The starting design was an antibody Fv of 227 residues, modelled against a bacterial DUF2922 domain-containing protein, where it lay across helices, loops and a strand.

Target: MGERRFFKVLVYEGGEEPKVEVTVPLKLAKWALKILPVVKGEVEKHADLDFESLKELLEEGFNELEELEPLDLVKVNDGDTRVRIAIE

Starting design: VH: QVQLVQSGAEMKKPGASVKVSCKASGYSSTFFYIHWVRQAPGQGLEWMGWIYLRSGRTNYAQKFQDWVTMTRDTSINTAYMELRLRSDDTAVYYCARTLPGVNIGAGEDWGQGTLVTVSS VL: DIQMTQSPSFLSASVGDRVTITCRASQGIYSNLAWYQQKPGKAPKLLIYAADSLHRGVPSRFGGSGSGTEFTLTISSLQPEDFATYYCQQNRSLPFTFGPGTKVEIK

Folding the sequences together gives this model.
């Protein structure tokens, strides 16, 4: 059984089905840079996010990501909109 | 296992400065924030600001903007808070760590606190 | 700055009681709220983040709820080790302000 570590982005807008659902192997988390602009607006509506630090982590901190235990990097819920960016 | 270890207690006079250190051990990354939070005797918690360890970028509460300077040394994974002291700045000063991306300010790890006493 | 209030300021309860502490924000903060426990002489300890998410290692008797401007911390069955002061903190907007605290004493 191999190690299964994932980077996930989930965005829900009023329903049970996600509007955005991205799951990639953690070693490919750099690909999340392509989708971060798409979700940035939704996250920033709900919280002050230091987007530059998150971008920097994904660009330069790949090895650090692999060392982290599972955690939520972003978790926002306003009833209608739910956003989760996580390492699993 | 991550630990935040702060420098020891200080006694100072108004007008002096204090520099409190906060060393993160057991964690090799610099991709984190150190927040500084103080607590005057018998009082609640007061957020002072944060420093992002990797870049040194800071954000200070307006109340402290002209009085505090936060710095870091990434080679030893240590953050510093320097405060120009006034008579009402007696407090325990805590450092707390948060990771990037998560609603900044939910401190997962805390230092033991550093008592700074200001007396004439 | 977003002002945070808590009620009650002080409460006394028996072991086994259900305890509820309320935190209110001066403007909407969505679910950007954390709860901390602080025992005398110790640093605060994170209990709840994102209003309702239990931090790793925190006993399941602790729970959080709420959104917008009103939030609650609930202890479903108070234990002797829960004697402490509880603080909420908003992290929607800088500066990340704390509530004034709720001191819980066990009868």
């Amino acid at each position: 059984m191999g190690e299964r570590r994932f980077f996930k982005v989930l965005v829900y807008e009023g329903g049970e089905e996600p509007k955005v659902e991205v799951t990639v192997p953690l070693k490919l988390a750099k690909w999340a840079l392509k989708i971060l602009p798409v979700v940035k607006g939704e996250v920033e509506k709900h919280a002050d996010l230091d987007f530059e630090s998150l971008k920097e982590l994904l660009e330069e901190g790949f090895n650090e990501l692999e060392e982290l235990e599972p955690l939520d990097l972003v978790k926002v819920n306003d009833g209608d909109t739910r956003v989760r960016i996580a390492i699993e | 296992q991550v630990q935040l270890v702060q420098s020891g207690a200080e006694m100072k006079k108004p007008g002096a400065s204090v520099k409190v250190s906060c060393k993160a051990s057991g964690y090799s990354s610099t991709f984190f924030y150190i927040h500084w939070v103080r607590q005057a005797p018998g009082q609640g918690l007061e957020w002072m600001g944060w420093i992002y360890l990797r870049s040194g970028r800071t954000n200070y509460a307006q109340k402290f903007q002209d009085w505090v300077t936060m710095t870091r040394d990434t080679s030893i994974n240590t953050a510093y808070m320097e405060l120009r002291l006034r008579s009402d700045d007696t407090a325990v000063y805590y450092c707390a760590r948060t990771l990037p991306g998560v609603n900044i300010g939910a401190g997962e790890d805390w230092g033991q606190g550093t008592l700074v006493t200001v007396s004439s | 700055d977003i002002q945070m209030t808590q009620s009650p300021s002080f409460l006394s309860a028996s072991v086994g009681d259900r305890v509820t502490i309320t935190c209110r924000a001066s403007q909407g903060i969505y679910s950007n709220l954390a709860w901390y426990q602080q025992k005398p002489g110790k640093a605060p300890k994170l209990l709840i983040y994102a209003a309702d998410s239990l931090h790793r290692g925190v006993p399941s008797r602790f729970g959080g709820s709420g959104s917008g401007t009103e939030f609650t911390l609930t202890i479903s069955s108070l234990q002797p080790e829960d004697f402490a002061t509880y603080y909420c903190q908003q992290n929607r907007s800088l500066p990340f302000t704390f509530g004034p605290g709720t001191k819980v004493e066990i009868k």

Every structure and outcome described here came from computation, with nothing measured in a laboratory. The prefixes H: and L: mark the binder's heavy and light chains, unprefixed residues belong to the target, and numbering is sequential along each chain.

The heavy chain faced an acidic, largely helical stretch. H:Phe31 lay along it from Glu56 to Glu64, H:Tyr33 and H:Tyr52 supplied hydrogen bonds, and H:Arg54 and H:Arg57 formed salt bridges. In CDR-H3, H:Leu99 and H:Pro100 met Leu71 and Leu57, respectively, while H:Val102 paired its backbone with that of Leu73. The light chain covered Lys45 to Asp48 and the strand from Asp72 to Asp78. Each trial altered the best design so far, called the parent.

## Trial 1: H:Asn103

Against the target, the form with leucine in place of H:Asn103 was predicted to perform on a par with the parent, which was kept. This CDR-H3 asparagine had only grazed Lys75, and leucine merely brushed Leu71, Asp72 and Leu73, apparently burying little of its nonpolar surface. Elsewhere, H:Val102 gained contact with Lys75 and H:Arg54 lost its salt bridge to Glu56.

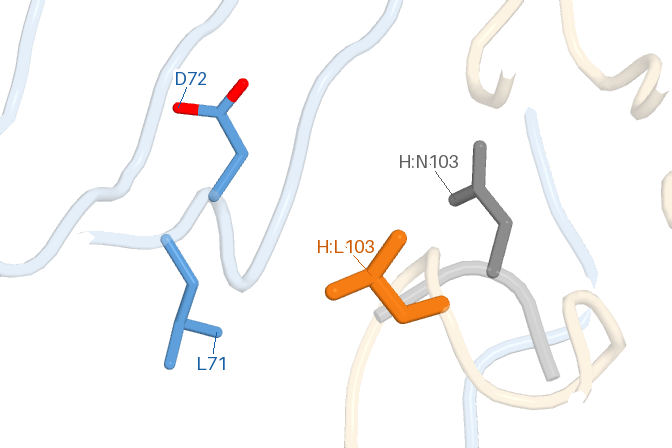
Leucine (orange) in place of H:Asn103 (gray), with target residues Leu71 and Asp72 (blue) and the old binder overlaid on the new pose. Only one of the repeated predictions is pictured each time, with dashes for its possible hydrogen bonds; only those that persist from model to model count as bonds in the text.

## Trial 2: H:Arg57

The variant with glutamate in place of H:Arg57, modelled with the target, seemed no different as a binder and was not adopted. A CDR-H2 salt bridge to Asp50 gave way to two neighbouring negative charges. Tolerance of this reversal suggested that the bridge contributed little, as often happens when water screens charges.

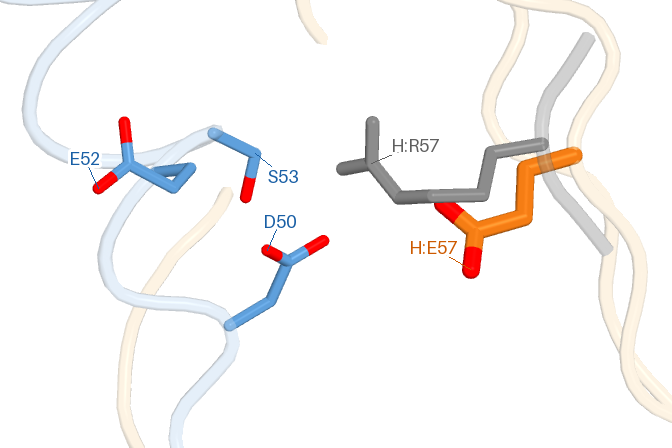
Glutamate in place of H:Arg57, with Asp50, Glu52 and Ser53.

## Trial 3: L:Ser31

Glutamine in place of L:Ser31 gave a predicted hit comparable to the parent, so serine stayed. In CDR-L1, serine had hydrogen-bonded to the backbone of Asn77. The longer glutamine also bonded to Asn77 and rested against it, apparently an even exchange.

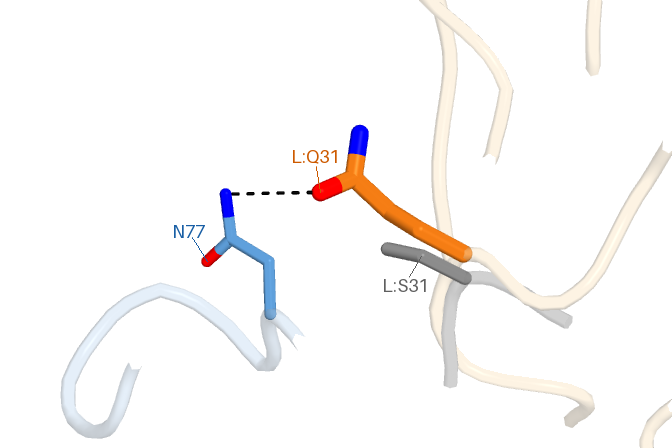
Glutamine in place of L:Ser31, beside Asn77.

## Trial 4: H:Asn103

For histidine in place of H:Asn103, predicted binding was steady, and the parent stood. The ring settled against Val74, whereas asparagine had only skimmed Lys75. Together with the leucine result, this suggested that extra bulk here offered little.

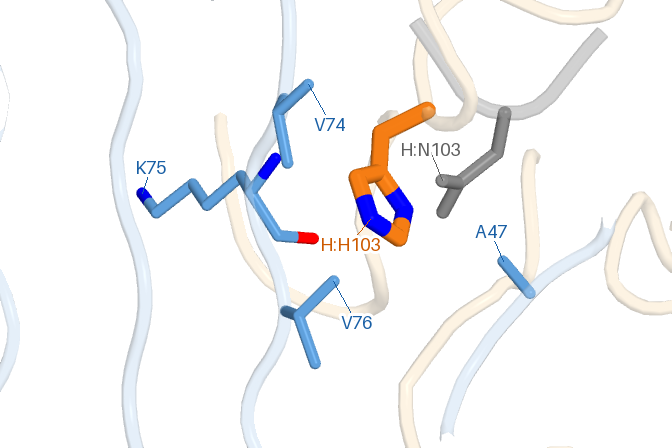
Histidine in place of H:Asn103, with Ala47, Val74, Lys75 and Val76.

## Trial 5: H:Tyr52 and L:Tyr49

The form with phenylalanine in place of H:Tyr52 and tryptophan in place of L:Tyr49 was predicted to perform worse than the parent and was dropped. H:Tyr52, in CDR-H2, had touched Ser53 and hydrogen-bonded to Glu56, while the framework residue L:Tyr49 had bonded to Asp72. Both replacements lacked the hydroxyl that suits tyrosine to acidic partners. That was a plausible cost, but the variant could not be placed reliably on the target, leaving its contacts unknown.

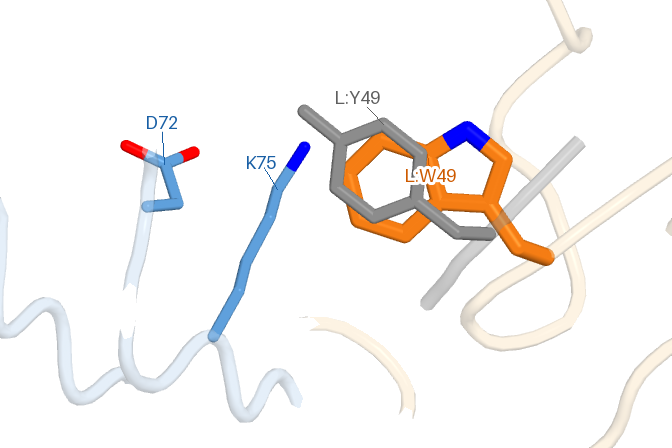
Tryptophan in place of L:Tyr49, with Asp72 and Lys75.

## Trial 6: H:Phe31

Modelled in the complex, the variant with threonine in place of H:Phe31 seemed a stronger binder and became the parent. The CDR-H1 phenyl ring had lain against Leu57, Gly61 and the acidic Glu56, Glu60 and Glu64. Threonine retained contact with Glu56 and Leu57 and hydrogen-bonded to Glu60, so a small polar group probably suited this surface better.

Nearby, H:Tyr27 met Glu67, the backbone of H:Ser28 bonded to that residue, and H:Ser29 traded contact with Glu64 for a hydrogen bond to Glu60. H:Arg54 lost its salt bridge to Glu60.

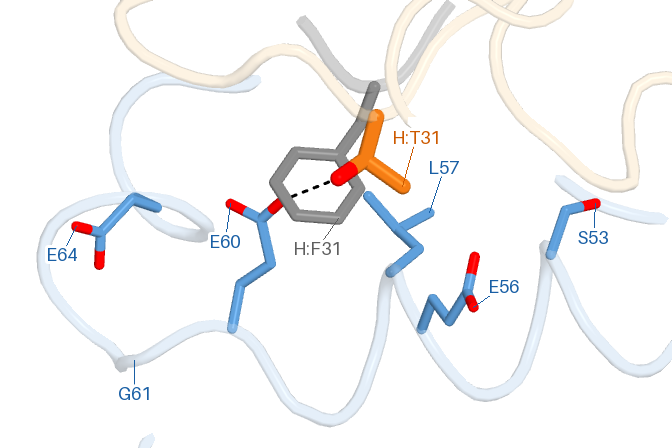
Threonine in place of H:Phe31, with Glu56, Leu57, Glu60 and Glu64.

## Trial 7: L:Tyr49 and L:Ser53

Lysine in place of L:Tyr49 and tyrosine in place of L:Ser53 gave a far weaker predicted hit, which was discarded. L:Tyr49 had leaned on Asp72 and hydrogen-bonded to it, but lysine scarcely reached it despite the complementary charge. In CDR-L2, serine's bond to Lys75 gave way to glancing tyrosine contacts. H:Tyr27 and H:Ser28 also lost their hold around Glu67, and a new salt bridge from L:Asp52 to Lys75 evidently did not compensate.

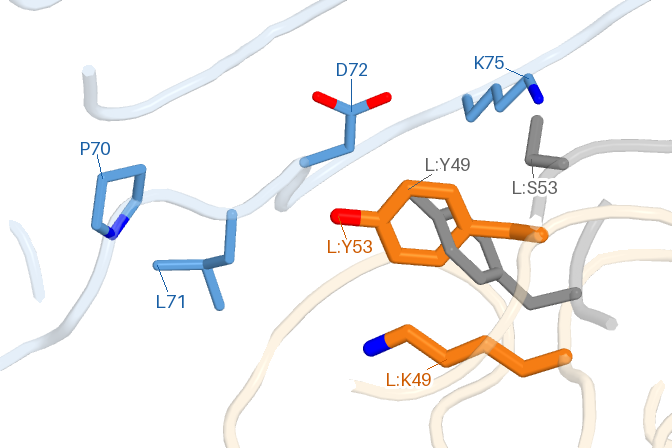
Lysine in place of L:Tyr49 and tyrosine in place of L:Ser53, with Pro70, Leu71, Asp72 and Lys75.

## Trial 8: L:Tyr49 and L:Ala50

For tryptophan in place of L:Tyr49 and aspartate in place of L:Ala50, computed binding was far lower, and neither was kept. Tryptophan lay against Asp72 and Lys75 without tyrosine's hydrogen bond. The CDR-L2 alanine had fitted against Lys75, whereas aspartate hardly touched it and formed no salt bridge. L:Asn32 and L:Arg92 also lost contacts with His46. The cost could not be divided between the two changes.

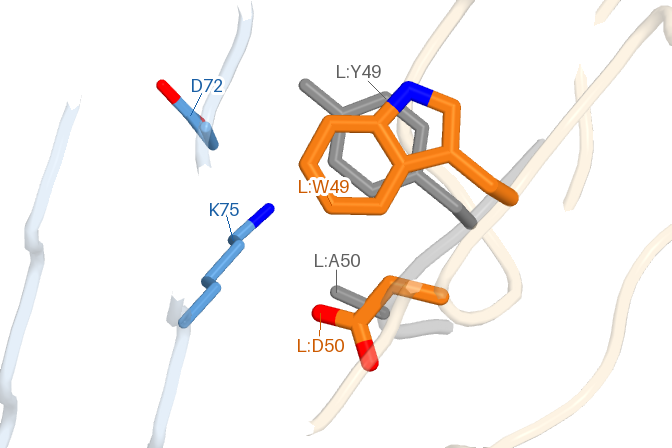
Tryptophan in place of L:Tyr49 and aspartate in place of L:Ala50, with Asp72 and Lys75.

## Trial 9: H:Gly101

The form with tyrosine in place of H:Gly101 was predicted to perform worse than the parent, so glycine remained. Glycine had lightly touched Leu49, Leu73 and Val74. Tyrosine pressed against Leu73, and H:Thr31 gained packing with Glu60, so the contacts did not explain the decline. CDR-H3 may have needed glycine's small size or backbone freedom.

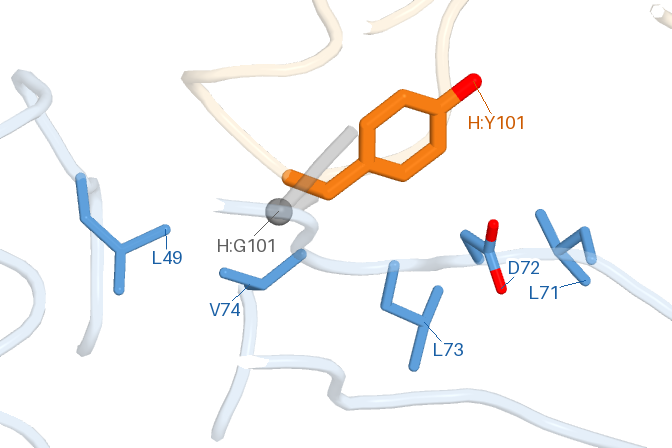
Tyrosine in place of H:Gly101, with Leu49 and Leu71 through Val74.

## Trial 10: L:Ser31

The modelled variant with leucine in place of L:Ser31 seemed no different as a binder and was set aside. It exchanged serine's bond to the Asn77 backbone for packing along Lys75, Val76 and Asn77. H:Ile104 reached Leu71, L:Asp52 paired with Lys75, and the L:Tyr49 hydrogen bond moved to the backbone of Asp72. With serine, glutamine and leucine faring alike, the position appeared permissive.

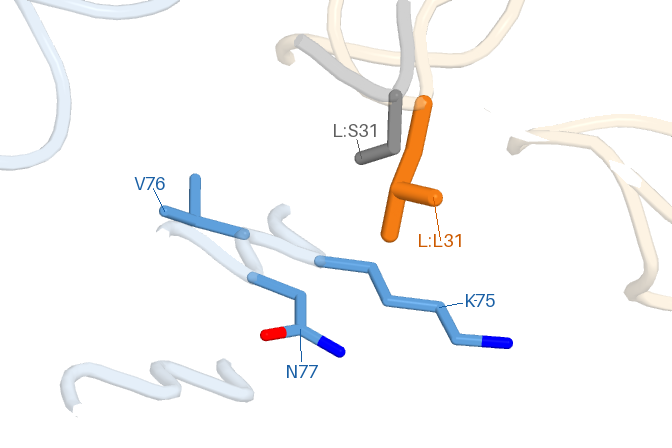
Leucine in place of L:Ser31, with Lys75, Val76 and Asn77.

## Trial 11: L:Asn32

Leucine in place of L:Asn32 gave a comparable predicted hit, leaving the parent unchanged. This CDR-L1 position lost its hydrogen bond to the His46 backbone and instead rested on Ala47, while L:Arg92 lost packing against both residues. The new nonpolar contact may have offset those losses.

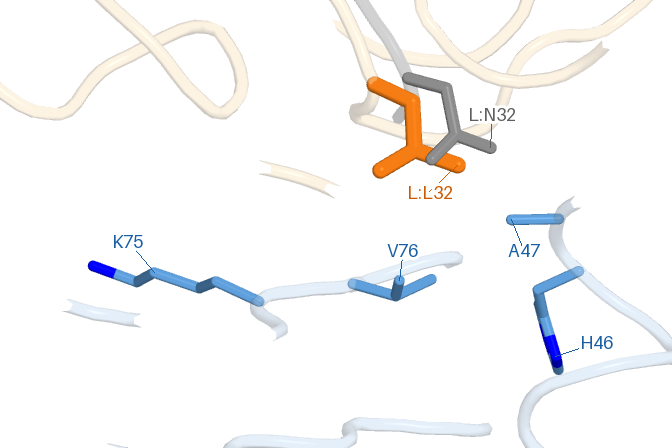
Leucine in place of L:Asn32, with His46, Ala47, Lys75 and Val76.

## Trial 12: H:Tyr52 and H:Ile104

For proline in place of H:Tyr52 and methionine in place of H:Ile104, predicted binding was far lower, and the pair was rejected. Proline kept neither tyrosine's contact with Ser53 nor its bond to Glu56. In CDR-H3, isoleucine had made no lasting contact, and methionine only brushed Asp50. H:Arg57 lost its salt bridge, although H:Arg54 and L:Asp52 gained bridges. Losing the tyrosine, or distorting CDR-H2 with proline, was a plausible cause, but methionine could not be ruled out.

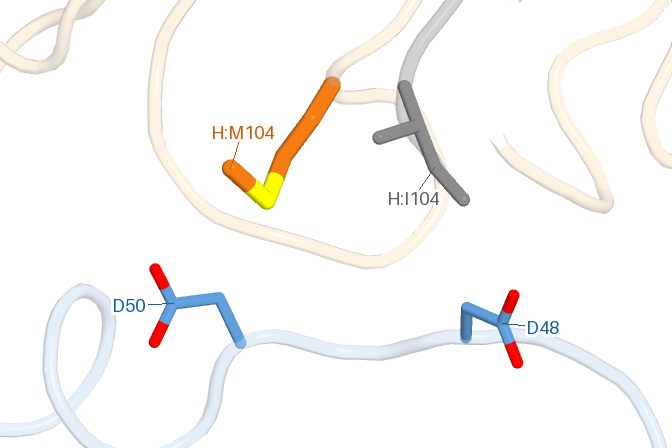
Methionine in place of H:Ile104, with Asp48 and Asp50.

## Trial 13: H:Val102 and L:Ser53

The form with threonine in place of both H:Val102 and L:Ser53 was predicted to perform better and became the parent. H:Thr102 preserved valine's backbone pairing with Leu73, nestled against Ala47, Leu49 and Val74, and hydrogen-bonded to the Lys75 backbone. Threonine resembles valine in shape, but its hydroxyl can satisfy a strand's exposed backbone groups. L:Thr53 kept serine's bond to Lys75, while L:Arg92 lost its bond to the His46 backbone. The new contacts centred on CDR-H3, though neither change was tested alone.

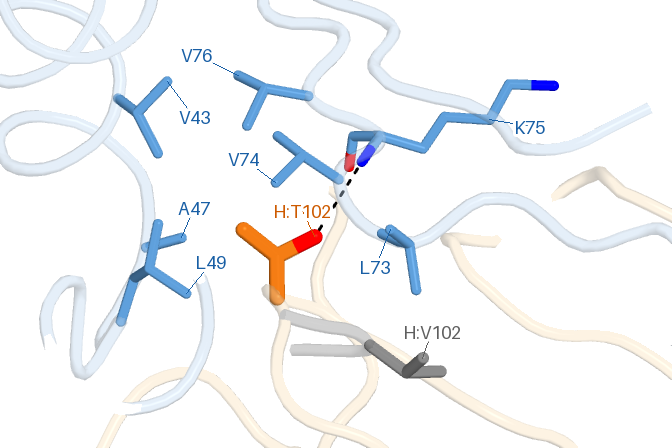
Threonine in place of H:Val102, with Ala47, Leu49, Leu73, Val74 and Lys75.

## Trial 14: H:Arg57 and L:Tyr30

The variant with proline in place of H:Arg57 and lysine in place of L:Tyr30 seemed a far weaker binder when modelled and was dropped. Arginine had paired with Asp50, and the CDR-L1 tyrosine had lain against His46 while bonding to the Lys45 backbone. The new complex was too uncertain to interpret. Since glutamate had been tolerated in place of H:Arg57, proline's rigidity or the missing tyrosine seemed likelier causes than the lost salt bridge.

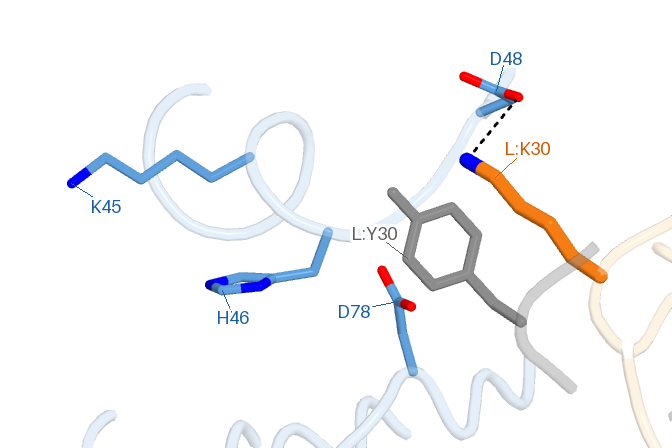
Lysine in place of L:Tyr30, with Lys45, His46, Asp48 and Asp78.

## Trial 15: H:Leu99 and L:Ser93

Arginine in place of H:Leu99 and glycine in place of L:Ser93 produced a far weaker predicted hit, and the parent was retained. Leucine had sat among Leu68, Leu71 and Leu73, of which arginine kept only Leu71. H:Arg54 also lost its salt bridge to Glu56. A charge probably suited the leucine patch poorly. Neither serine nor glycine held the target steadily, though glycine might have loosened CDR-L3.

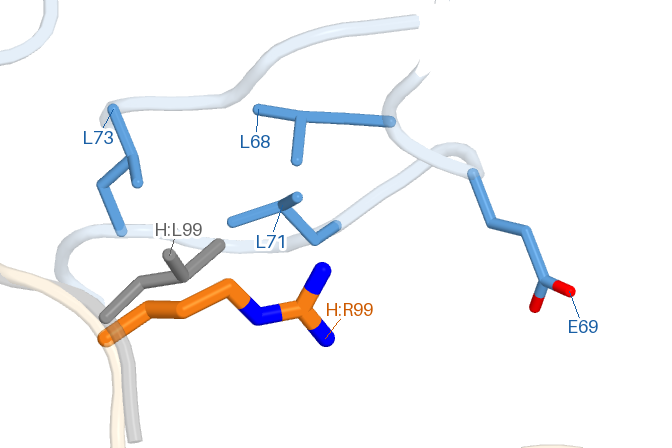
Arginine in place of H:Leu99, with Leu68, Glu69, Leu71 and Leu73.

## Trial 16: L:Asn91

For aspartate in place of L:Asn91, computed binding was lower, so asparagine stayed. This CDR-L3 residue had made no persistent target contact, and aspartate only grazed Ala47. The effect appeared indirect: H:Thr102 lost its contact with Val74 and its bond to the Lys75 backbone, while H:Asn103 switched its hydrogen bond from the backbone of Asp72 to that of Lys75. The added charge may have disturbed CDR-H3.

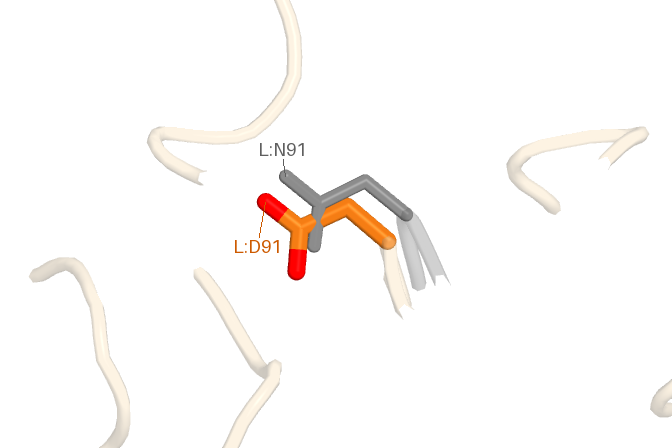
Aspartate in place of L:Asn91, with no target residue near enough to be drawn.

## Trial 17: H:Ser29 and L:Phe96

The form with alanine in place of H:Ser29 and tyrosine in place of L:Phe96 was predicted to perform better than the parent, and both changes were kept. In CDR-H1, alanine exchanged serine's hydrogen bond to Glu60 for close contact with Glu60 and Glu64, and H:Thr31 also settled against Glu60. In CDR-L3, phenylalanine had scarcely met Asp48, whereas tyrosine, with its added hydroxyl, hydrogen-bonded to it. Either change, or both, could have supplied the gain.

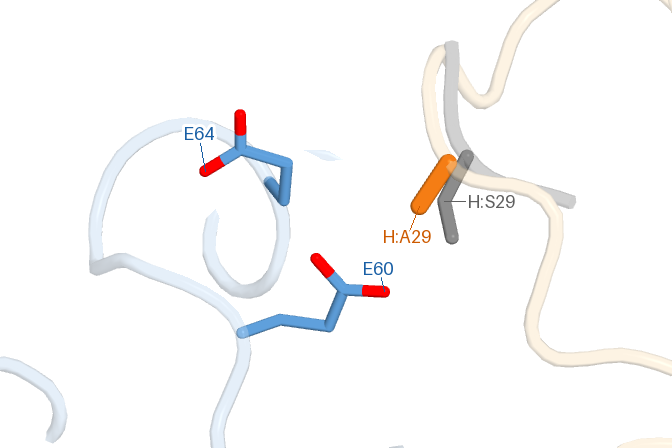
Alanine in place of H:Ser29, with Glu60 and Glu64.

## The final design and the target's preferences

The design from trial 17 was the best overall, with a confidently modelled interface and far better predicted binding than the start. It carried H:Ala29, H:Thr31, H:Thr102, L:Thr53 and L:Tyr96.

Final design: VH: QVQLVQSGAEMKKPGASVKVSCKASGYSATTFYIHWVRQAPGQGLEWMGWIYLRSGRTNYAQKFQDWVTMTRDTSINTAYMELRLRSDDTAVYYCARTLPGTNIGAGEDWGQGTLVTVSS VL: DIQMTQSPSFLSASVGDRVTITCRASQGIYSNLAWYQQKPGKAPKLLIYAADTLHRGVPSRFGGSGSGTEFTLTISSLQPEDFATYYCQQNRSLPYTFGPGTKVEIK

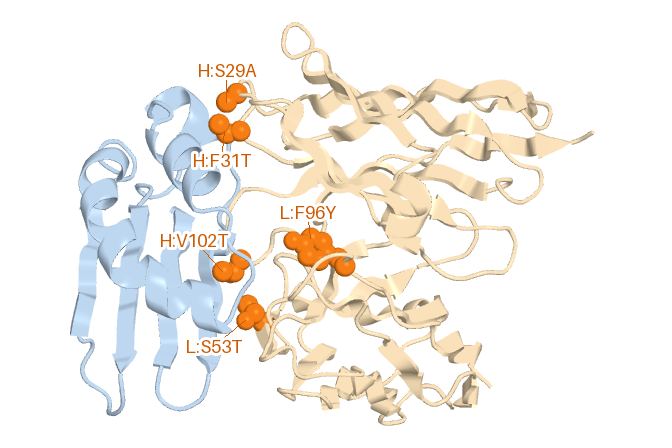
The final complex, with the target pale blue, the binder pale orange and side chains that differ from the start as orange spheres.

The predictions favored small side chains against the acidic helix, most clearly the polar H:Thr31, with H:Ala29 beside it. In CDR-H3 they favored nonpolar H:Leu99 on the leucine patch, glycine at H:101, and H:Thr102 engaging the strand through both backbone and side chain. Around this core, the preferred design used hydroxyl-bearing residues to meet charges: H:Tyr33 at Asp50, H:Tyr52 at Glu56, L:Tyr49 at Asp72, L:Tyr96 at Asp48 and L:Thr53 at Lys75. It also kept the ring of L:Tyr30 against His46. Apart from H:Thr31 and H:Gly101, these preferences rested on paired changes or, for H:Tyr33, on contacts alone.

H:Asn103, L:Ser31 and L:Asn32 tolerated the replacements tried, without predicted gain. The predictions argued against bulk at H:Gly101 and a negative charge at L:Asn91. Less specifically, they disfavored prolines in CDR-H2, the loss of interface tyrosines, and new charges at H:Leu99 or L:Ala50. Although the site was rich in charged residues, the predictions favored close fit and neutral hydrogen-bonding groups over added charge.